# Side-chain requirements of a nanobody at the surface of antitoxin HigA

This site on the antitoxin HigA from Bacteroidales poses a problem of mixed chemistry. Nonpolar side chains lie among charged and hydrogen-bonding groups on helices and adjoining loops, so a binder must cover the former without stranding the latter away from water. Nothing was measured: all structures and binding effects described here were computed.

Target sequence: MNTQTRHFFDPAKLPAVYHPGETLYEKLQEMGMEVKEFATKISIPEEVIVSVIKGQGSITPKMAETFEMITKIPAYMWLRHQKSYDDFIARKKTSL

Starting nanobody (VHH): EVQLVESGGGLVQAGGSLRLSCVASGIDYFRYWHAWYRQPPGNERDWVATIVWAHMMMADSVKGRFTVSRDNAKNTLYLQMNSLEPEDTATYYCWDFMRPIWGQGTLVTVSS

Co-folded model of the target and the binder:
């Protein structure tokens, strides 16, 4: 066993990264919660949540905190996922 | 401290099947973003499969033969490997992106 098991994984080596909005939608479906209902509960406009789900809007630290309150998925996981997506998109643009 | 432990590897004939398991220790371990990688002898670690919540992706070389799944009640991630080929011989690793941590690996040997 090499020592790489303690090394932070480099997100740039991932084959593809889906936007964390896809995970949000999947979690809401699992919970049986409509997007409109969710947006109301966290006091964020529905169109902002829809833009995140479509992969157009980014999850901010404040949003991640409110997502955790409802979904129970820790805020740092939302933010780490968003960062990984942003890095992936940036690498695609650079390597083309 | 959280540890990932892979099991289920072994020697199998070409065309055979194996199911690998990845068990996480810890009472409050939260699964979100996981992957299977493999390292063939003398080669670099290659991506095999990813599961991000309910979304699953498979490498082209294993599509139709391997599937990834999880059992949240047992806190276990699975890799079902069917129609194994000698080229699938490798040490298979479970990975948790969110820590991050790697498991210790389980050896799969596919003989012709």
């Amino acid at each position: 066993m090499n020592t790489q098991t303690r090394h932070f994984f480099d997100p740039a080596k991932l084959p593809a990264v889906y936007h964390p909005g896809e995970t949000l939608y999947e979690k809401l479906q699992e919970m049986g919660m409509e997007v409109k209902e969710f947006a109301t509960k966290i006091s964020i406009p529905e169109e902002v949540i829809v833009s995140v789900i479509k992969g157009q809007g980014s999850i901010t630290p404040k949003m991640a905190e409110t997502f955790e309150m409802i979904t129970k998925i820790p805020a740092y996981m939302w933010l780490r996922h968003q960062k990984s997506y942003d890095d992936f998109i940036a690498r695609k643009k650079t390597s083309l | 401290e959280v540890q990932l432990v892979e099991s289920g590897g072994g020697l199998v004939q070409a065309g055979g099947s194996l199911r690998l398991s990845c068990v996480a220790s810890g009472i409050d371990y939260f699964r979100y973003w996981h992957a299977w990688y493999r390292q063939p002898p003398g080669n670099e670690r290659d991506w095999v499969a990813t599961i991000v919540w309910a979304h699953m992706m498979m490498a082209d070389s294993v599509k139709g033969r391997f599937t990834v799944s999880r059992d949240n009640a047992k806190n276990t991630l699975y890799l079902q490997m069917n129609s194994l080929e000698p080229e699938d011989t490798a040490t298979y690793y479970c990975w948790d992106f969110m820590r991050p941590i790697w498991g210790q690996g389980t050896l799969v040997t596919v003989s012709s």

Residues are numbered sequentially along each chain, without an antibody numbering scheme. Each step applied a mutation to the incumbent, the best design up to that point, and was compared with it.

## The aromatic residues of CDR1

Step 1 was Y32F. Binder Tyr32 lay against target Thr23, Met77 and His81 and was hydrogen-bonded to His81. Once Y32F was introduced, the predicted interaction weakened greatly. The phenylalanine touched target Ile73 and Met77 but lacked the hydroxyl that could bond to His81, a likely cause of the loss. CDR2 also rearranged: binder Val52 gained a backbone hydrogen bond to target Tyr18, and binder Trp53 lost its bond to target Glu30.

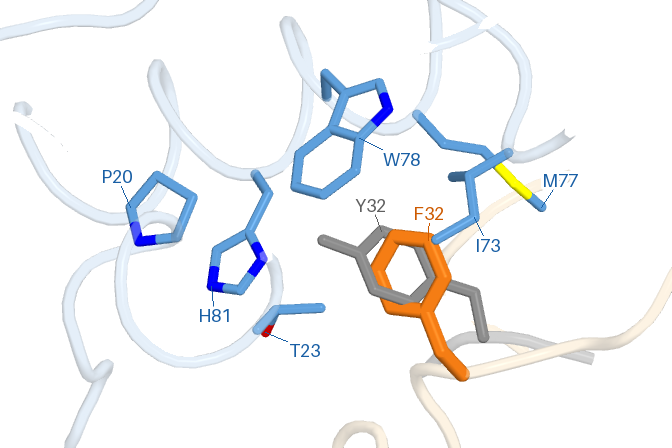
Y32F near target Thr23, Ile73, Met77 and His81, with the old side chain gray, the new one orange and target residues blue. The close-ups each come from a single predicted structure, whose polar contacts are dashed; the text counts only contacts that most of the models share.

Step 2, W33N, replaced a tryptophan that covered target Leu14, Val17, His81 and Ser84. The predicted change in binding was a large decrease. The variant could not be placed reliably on the target, probably because a small amide cannot span the surface covered by an indole.

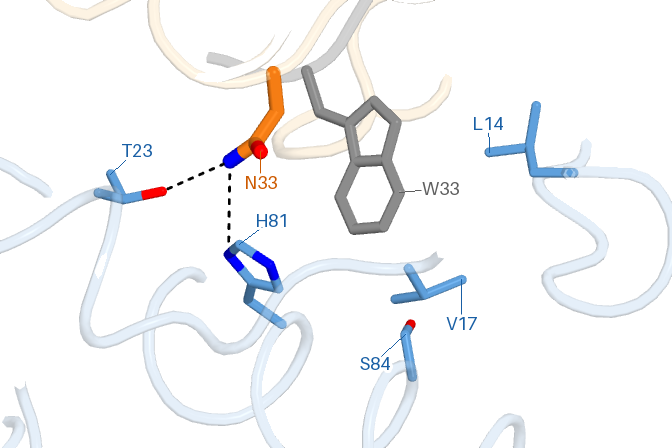
W33N with target Leu14, Val17, His81 and Ser84.

Step 3, Y32I, exchanged the tyrosine bonded to target His81 for a branched aliphatic residue. As we read the model, this was a major loss for binding. No dependable complex emerged, suggesting that hydrophobicity could not replace the tyrosine's reach and hydroxyl.

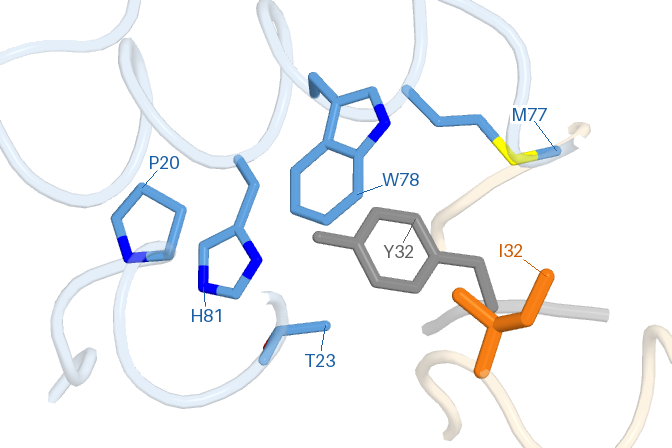
Y32I with target Thr23, Met77, Trp78 and His81.

Step 4, F30S, removed a ring that rested on target Ile73, Pro74 and Met77. With this mutation, the modelled interaction became far weaker. The binding mode was left uncertain; a short, polar serine presumably offered this nonpolar patch too little cover.

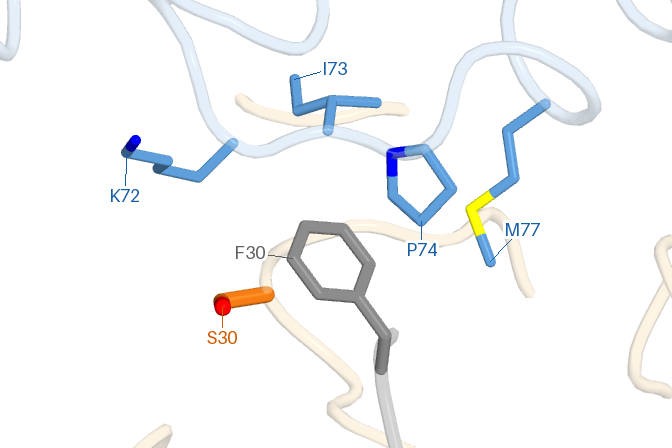
F30S, with the variant overlaid on the earlier design's pose, beside target Ile73, Pro74 and Met77.

Step 5, Y32D, put a carboxylate in place of the ring that contacted target Thr23, Met77 and His81. The computed effect on binding was a steep decrease. No credible arrangement was found, plausibly because aspartate is short and costly to strip of water. The starting design remained the incumbent.

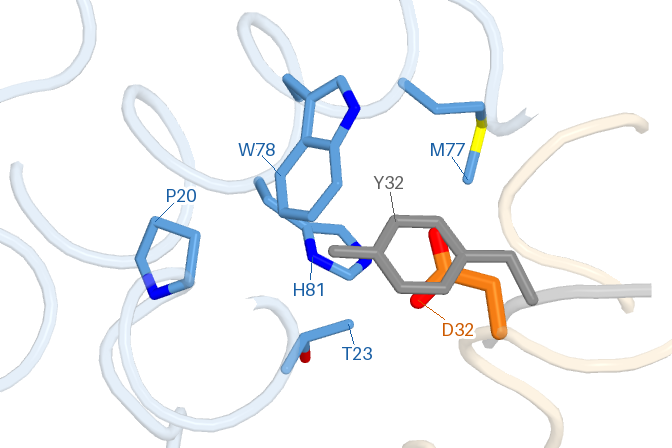
Y32D with target Pro20, Thr23, Met77 and His81.

## CDR3 and CDR1 along the helix bearing target Arg80

Step 6 was F97H, in CDR3. Binder Phe97 leaned on target Arg80 and Ser84, and its backbone was hydrogen-bonded to Arg80. We read the prediction as a gain for binding. Histidine retained the backbone bond and added a hydrogen bond to Ser84, so a ring with polar nitrogens apparently suited this polar stretch better than a plain hydrocarbon. The F97H design became the incumbent.

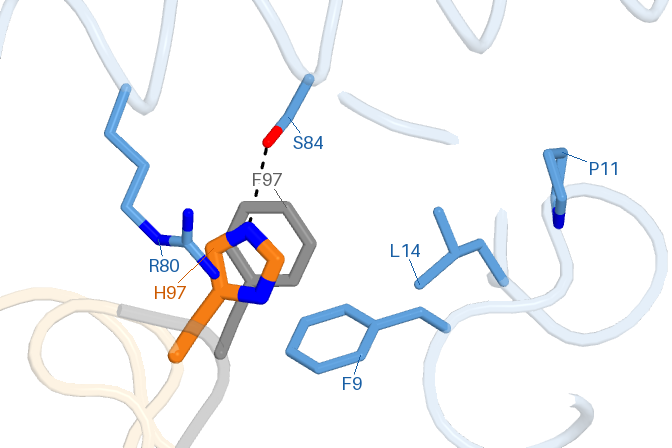
F97H with target Phe9, Pro11, Arg80 and Ser84.

Step 7 was Y32T. In the new incumbent, binder Tyr32 touched target Ile73 as well as Thr23, Met77 and its hydrogen-bond partner His81. Once threonine was introduced, the predicted interaction weakened sharply. The new residue reached only Met77, and the bonds from binder Trp53 to target Glu30 and from binder Arg99 to target Tyr76 disappeared. A hydroxyl so near the backbone seemingly could not do the work of one at the tip of a ring.

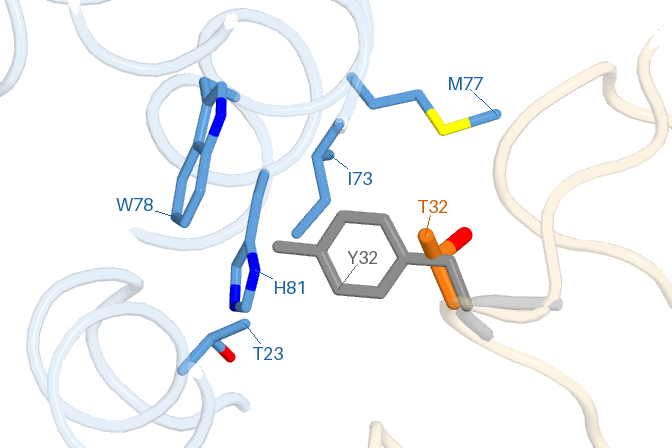
Y32T with target Thr23, Ile73, Met77 and His81.

Step 8, H97G, deleted the side chain of a residue bonded to target Ser84 and, through its backbone, to Arg80. The predicted change in binding was a decrease. Glycine kept the Arg80 bond but not the Ser84 bond, and the missing ring probably explained the decline. Farther away, binder His55 lost its hydrogen bonds to target Glu22 and Glu26.

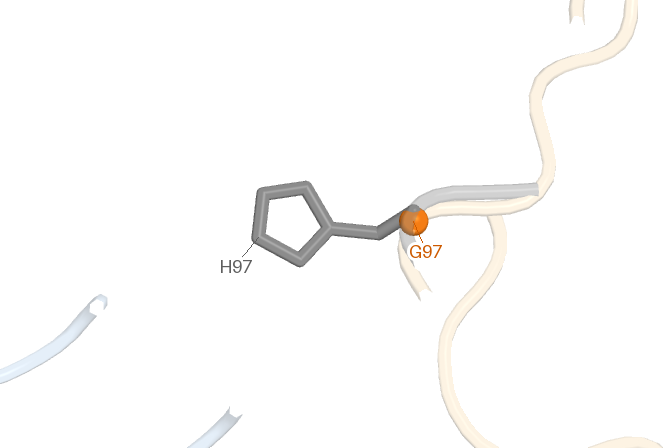
H97G, with the old binder overlaid on the new pose and no target residue near enough to be drawn.

Step 9, M98F, altered a methionine lying against target Met77, Arg80 and His81. By our reading, the model showed a loss for binding. Phenylalanine touched the same residues and formed a backbone hydrogen bond to Arg80, while binder His97 lost its own bond there and binder Arg99 parted from target Tyr76. The rigid ring may have displaced a loop that flexible methionine left undisturbed.

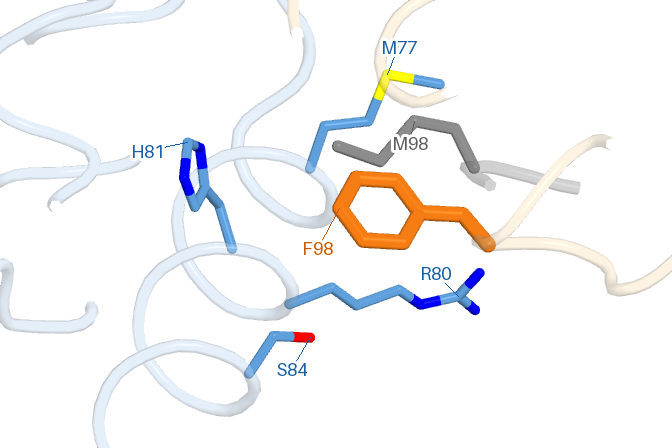
M98F with target Met77, Arg80, His81 and Ser84.

Step 10, Y32P, removed the tyrosine that bridged target Thr23, Ile73, Met77 and His81. With proline in place, the computed interaction was much weaker. The complex was poorly defined. Besides lacking both aromatic ring and hydroxyl, proline constrains the backbone and may have distorted CDR1.

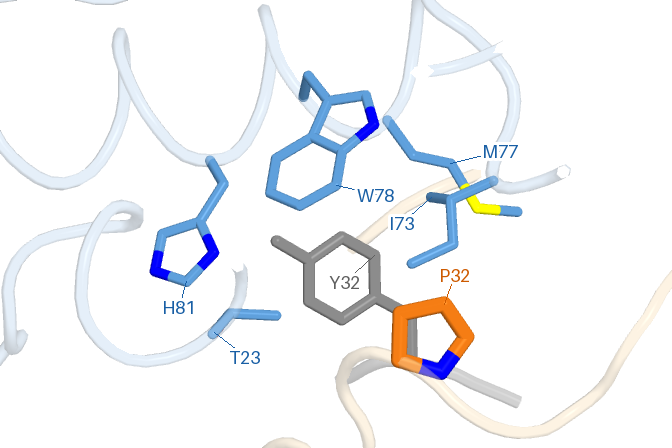
Y32P with target Thr23, Ile73, Met77 and His81.

Step 11, F30R, substituted a long cationic side chain for the phenylalanine on target Ile73, Pro74 and Met77. The modelled effect on binding was a large decrease. No trustworthy pose resulted. Together with the serine variant, this suggested that the patch disfavored polar partners, whether short or long.

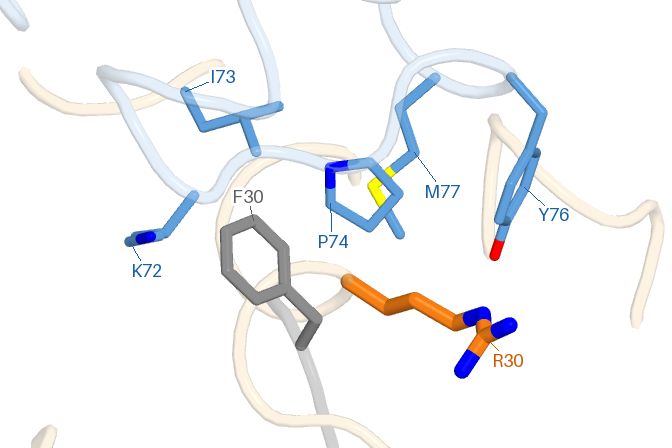
F30R, with the variant overlaid on the earlier design's pose, near target Lys72, Ile73, Pro74 and Met77.

Step 12, H97D, placed an acid where histidine had bonded to target Arg80 and Ser84. We took the prediction as a severe loss for binding. Although a salt bridge to Arg80 might have seemed possible, the model settled on no reliable complex. An opposite charge nearby apparently did not make up for the ring.

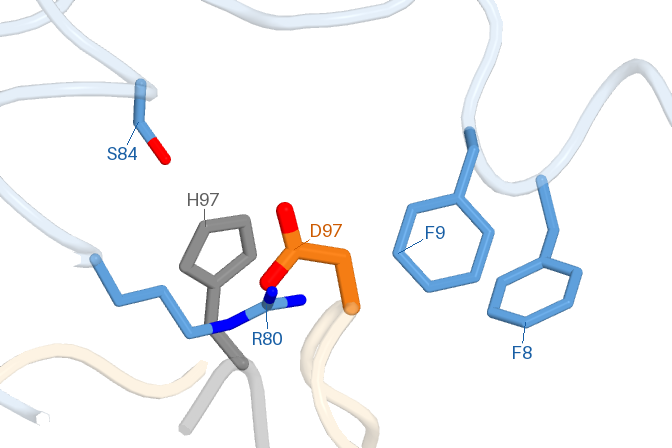
H97D, with the variant overlaid on the earlier design's pose, near target Phe8, Phe9, Arg80 and Ser84.

Step 13, H97S, replaced the same partner of target Arg80 and Ser84 with a small hydroxyl-bearing residue. Once it was introduced, the predicted interaction weakened drastically. The placement of the binder was again doubtful. Every ringless residue tried here fell short of histidine, but the contacts did not explain why serine and aspartate fared worse than glycine.

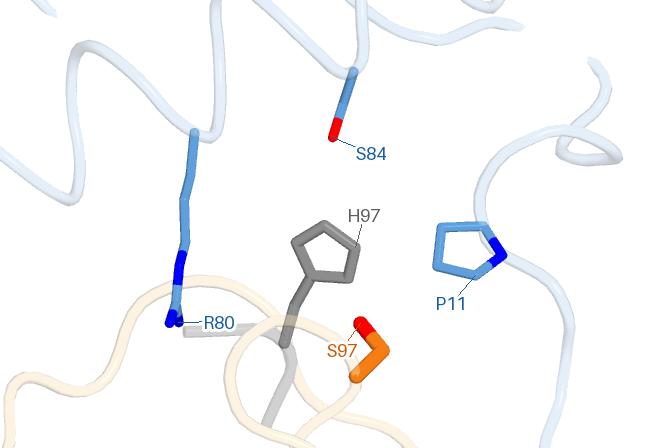
H97S with target Pro11, Arg80 and Ser84.

## The surface around target His81

Step 14, W33F, shrank the aromatic side chain that, in the incumbent, contacted target Val17, His81 and Ser84. The computed change in binding was a large decrease. No convincing complex was obtained. Since both phenylalanine and asparagine fell far short, the position probably needed the full breadth of the indole.

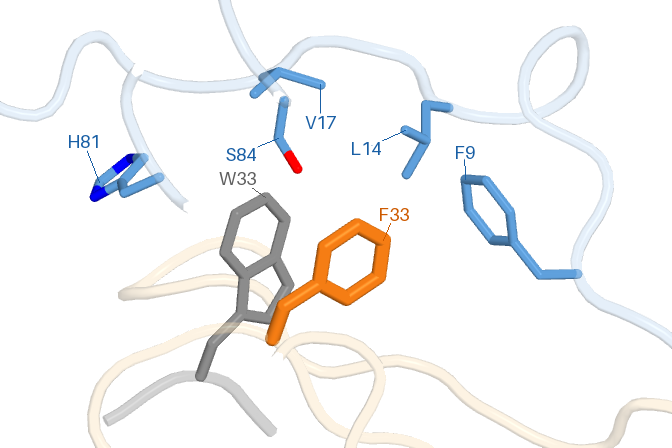
W33F with target Leu14, Val17, His81 and Ser84.

Step 15, Y32H, substituted a smaller polar ring for the tyrosine hydrogen-bonded to target His81. In our reading of the model, this was a heavy loss for binding. The variant had no well-defined pose. Histidine can form hydrogen bonds, but it is shorter than tyrosine and was probably a poorer match for target Ile73 and Met77.

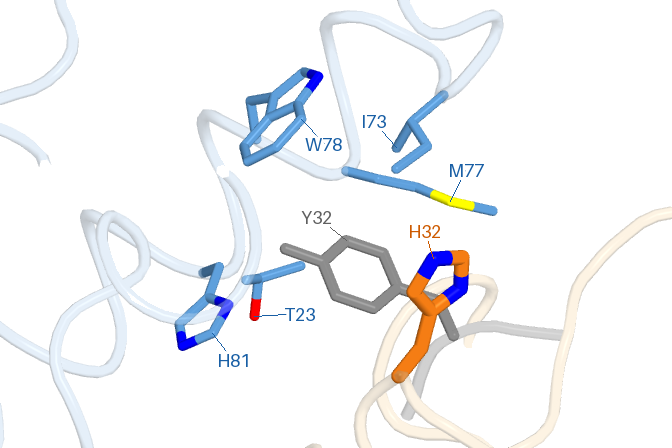
Y32H with target Thr23, Ile73, Met77 and His81.

Step 16, Y32R, put arginine where the tyrosine had met target Thr23, Ile73, Met77 and His81. After this mutation, the modelled interaction was far weaker. Its geometry could not be established. Arginine offered length and hydrogen-bond donors, but the site seemed to require a neutral ring and a distal hydroxyl together.

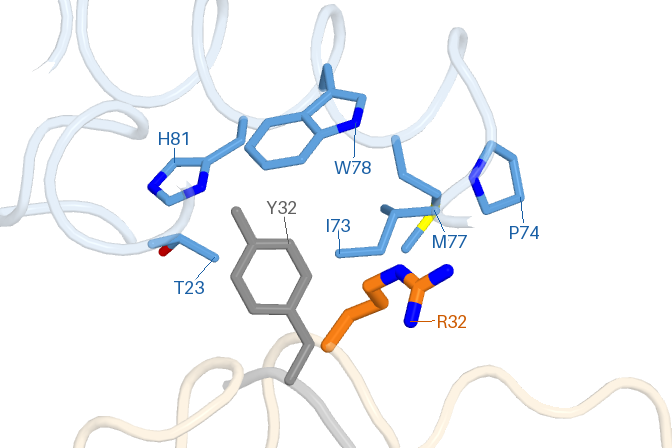
Y32R with target Thr23, Ile73, Met77, Trp78 and His81.

## Contacts with target Tyr76, Pro74 and Tyr18

Step 17, R99Q, changed a CDR3 arginine that was hydrogen-bonded to target Tyr76. The predicted change in binding was essentially none, and the incumbent stayed. Glutamine made no persistent contact with the target, and binder His55 lost its bonds to target Glu22 and Glu26. These bonds apparently contributed little, perhaps because water could replace them, so their loss was unlikely to explain the earlier declines on its own.

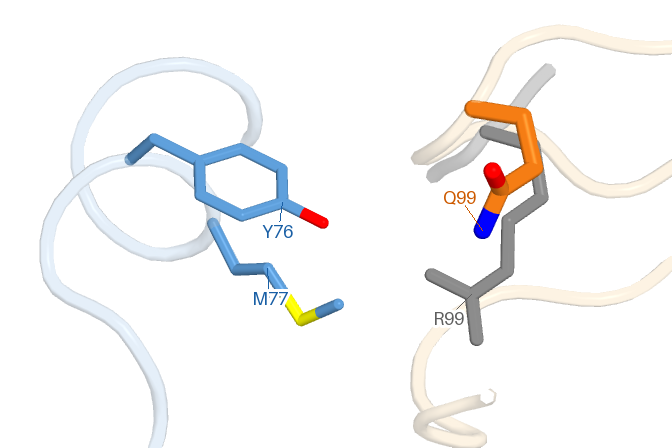
R99Q with target Tyr76 and Met77.

Step 18, F30L, exchanged the ring on target Ile73, Pro74 and Met77 for an aliphatic side chain. We read the prediction as a non-event for binding, and the mutation was not carried forward. Leucine maintained contact with Ile73 and Met77, though not Pro74. Set beside serine and arginine, it implied that nonpolar bulk mattered more here than aromaticity.

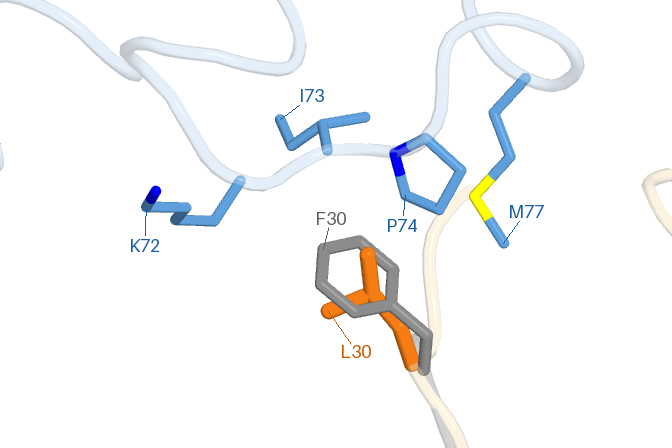
F30L with target Lys72, Ile73, Pro74 and Met77.

Step 19, V52I, lengthened a CDR2 valine that only grazed target Thr23, Glu26 and His81. Once V52I was introduced, the predicted interaction strengthened, and this design became the incumbent. Isoleucine lay against target Tyr18 and formed a backbone hydrogen bond to it. CDR1 shifted as well, with binder Tyr29 taking over target Ile73, Pro74 and Met77 from binder Phe30. The extra carbon may have improved the fit against Tyr18, but its effect could not be separated from that shift.

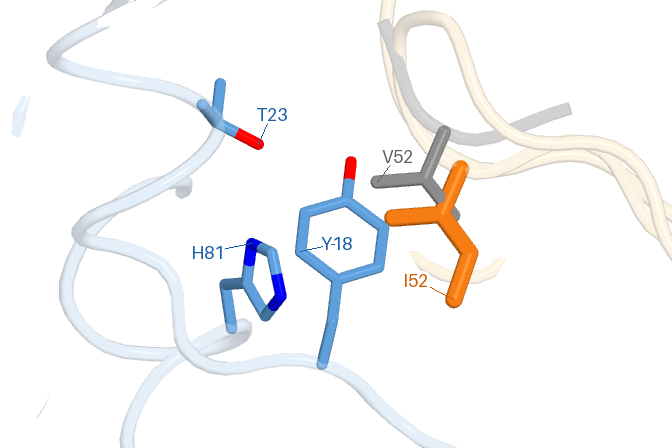
V52I with target Tyr18, Thr23 and His81.

## The assembled interface

The best design overall carried F97H/V52I. It was predicted to bind far better than the starting nanobody, and its interface was modelled with confidence.

Final sequence: EVQLVESGGGLVQAGGSLRLSCVASGIDYFRYWHAWYRQPPGNERDWVATIIWAHMMMADSVKGRFTVSRDNAKNTLYLQMNSLEPEDTATYYCWDHMRPIWGQGTLVTVSS

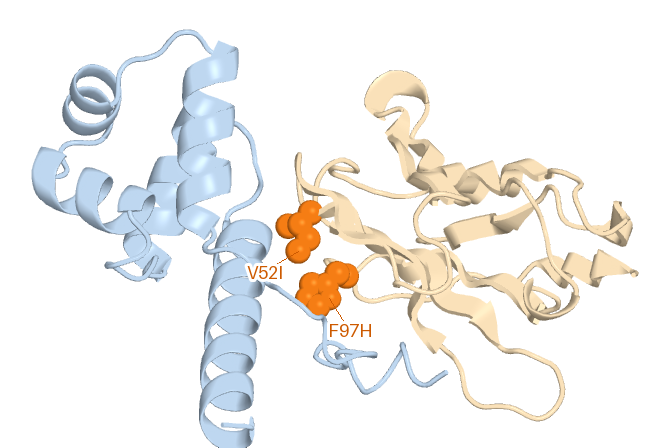
The whole final complex, with the target pale blue, the binder pale orange and the side chains that differ from the start shown as orange spheres.

In this model, binder Asp28 was hydrogen-bonded to target Tyr76, binder Arg31 formed a salt bridge with target Glu30, and binder Trp53 lay across target Thr23, Glu26, Lys27 and Ile73. Framework residues Tyr37, Trp47 and Trp102 of the binder met the target loop between Phe9 and Pro15. None of these binder positions was varied, so their contributions remained untested.

## What the target wants from a binder

The predictions favored an aromatic core around target His81. Binder position 32 needed tyrosine, which covered target Thr23, Ile73 and Met77 while bonding to His81, and position 33 needed tryptophan across target Leu14, Val17, His81 and Ser84. Even conservative replacements at these positions were heavily penalized. The target's Ile73, Pro74 and Met77 patch called for a bulky, largely nonpolar partner, supplied by phenylalanine or leucine at binder position 30, or by binder Tyr29 in the final model.

Around this core, the predictions preferred histidine at binder position 97, facing target Arg80 and Ser84, flexible methionine over phenylalanine at 98, and isoleucine over valine at 52, beside target Tyr18. Position 99 tolerated glutamine in place of arginine. The changes to avoid, on this computed evidence, were any replacement of binder Tyr32 or Trp33, polar or charged residues at position 30, and small or acidic residues at position 97.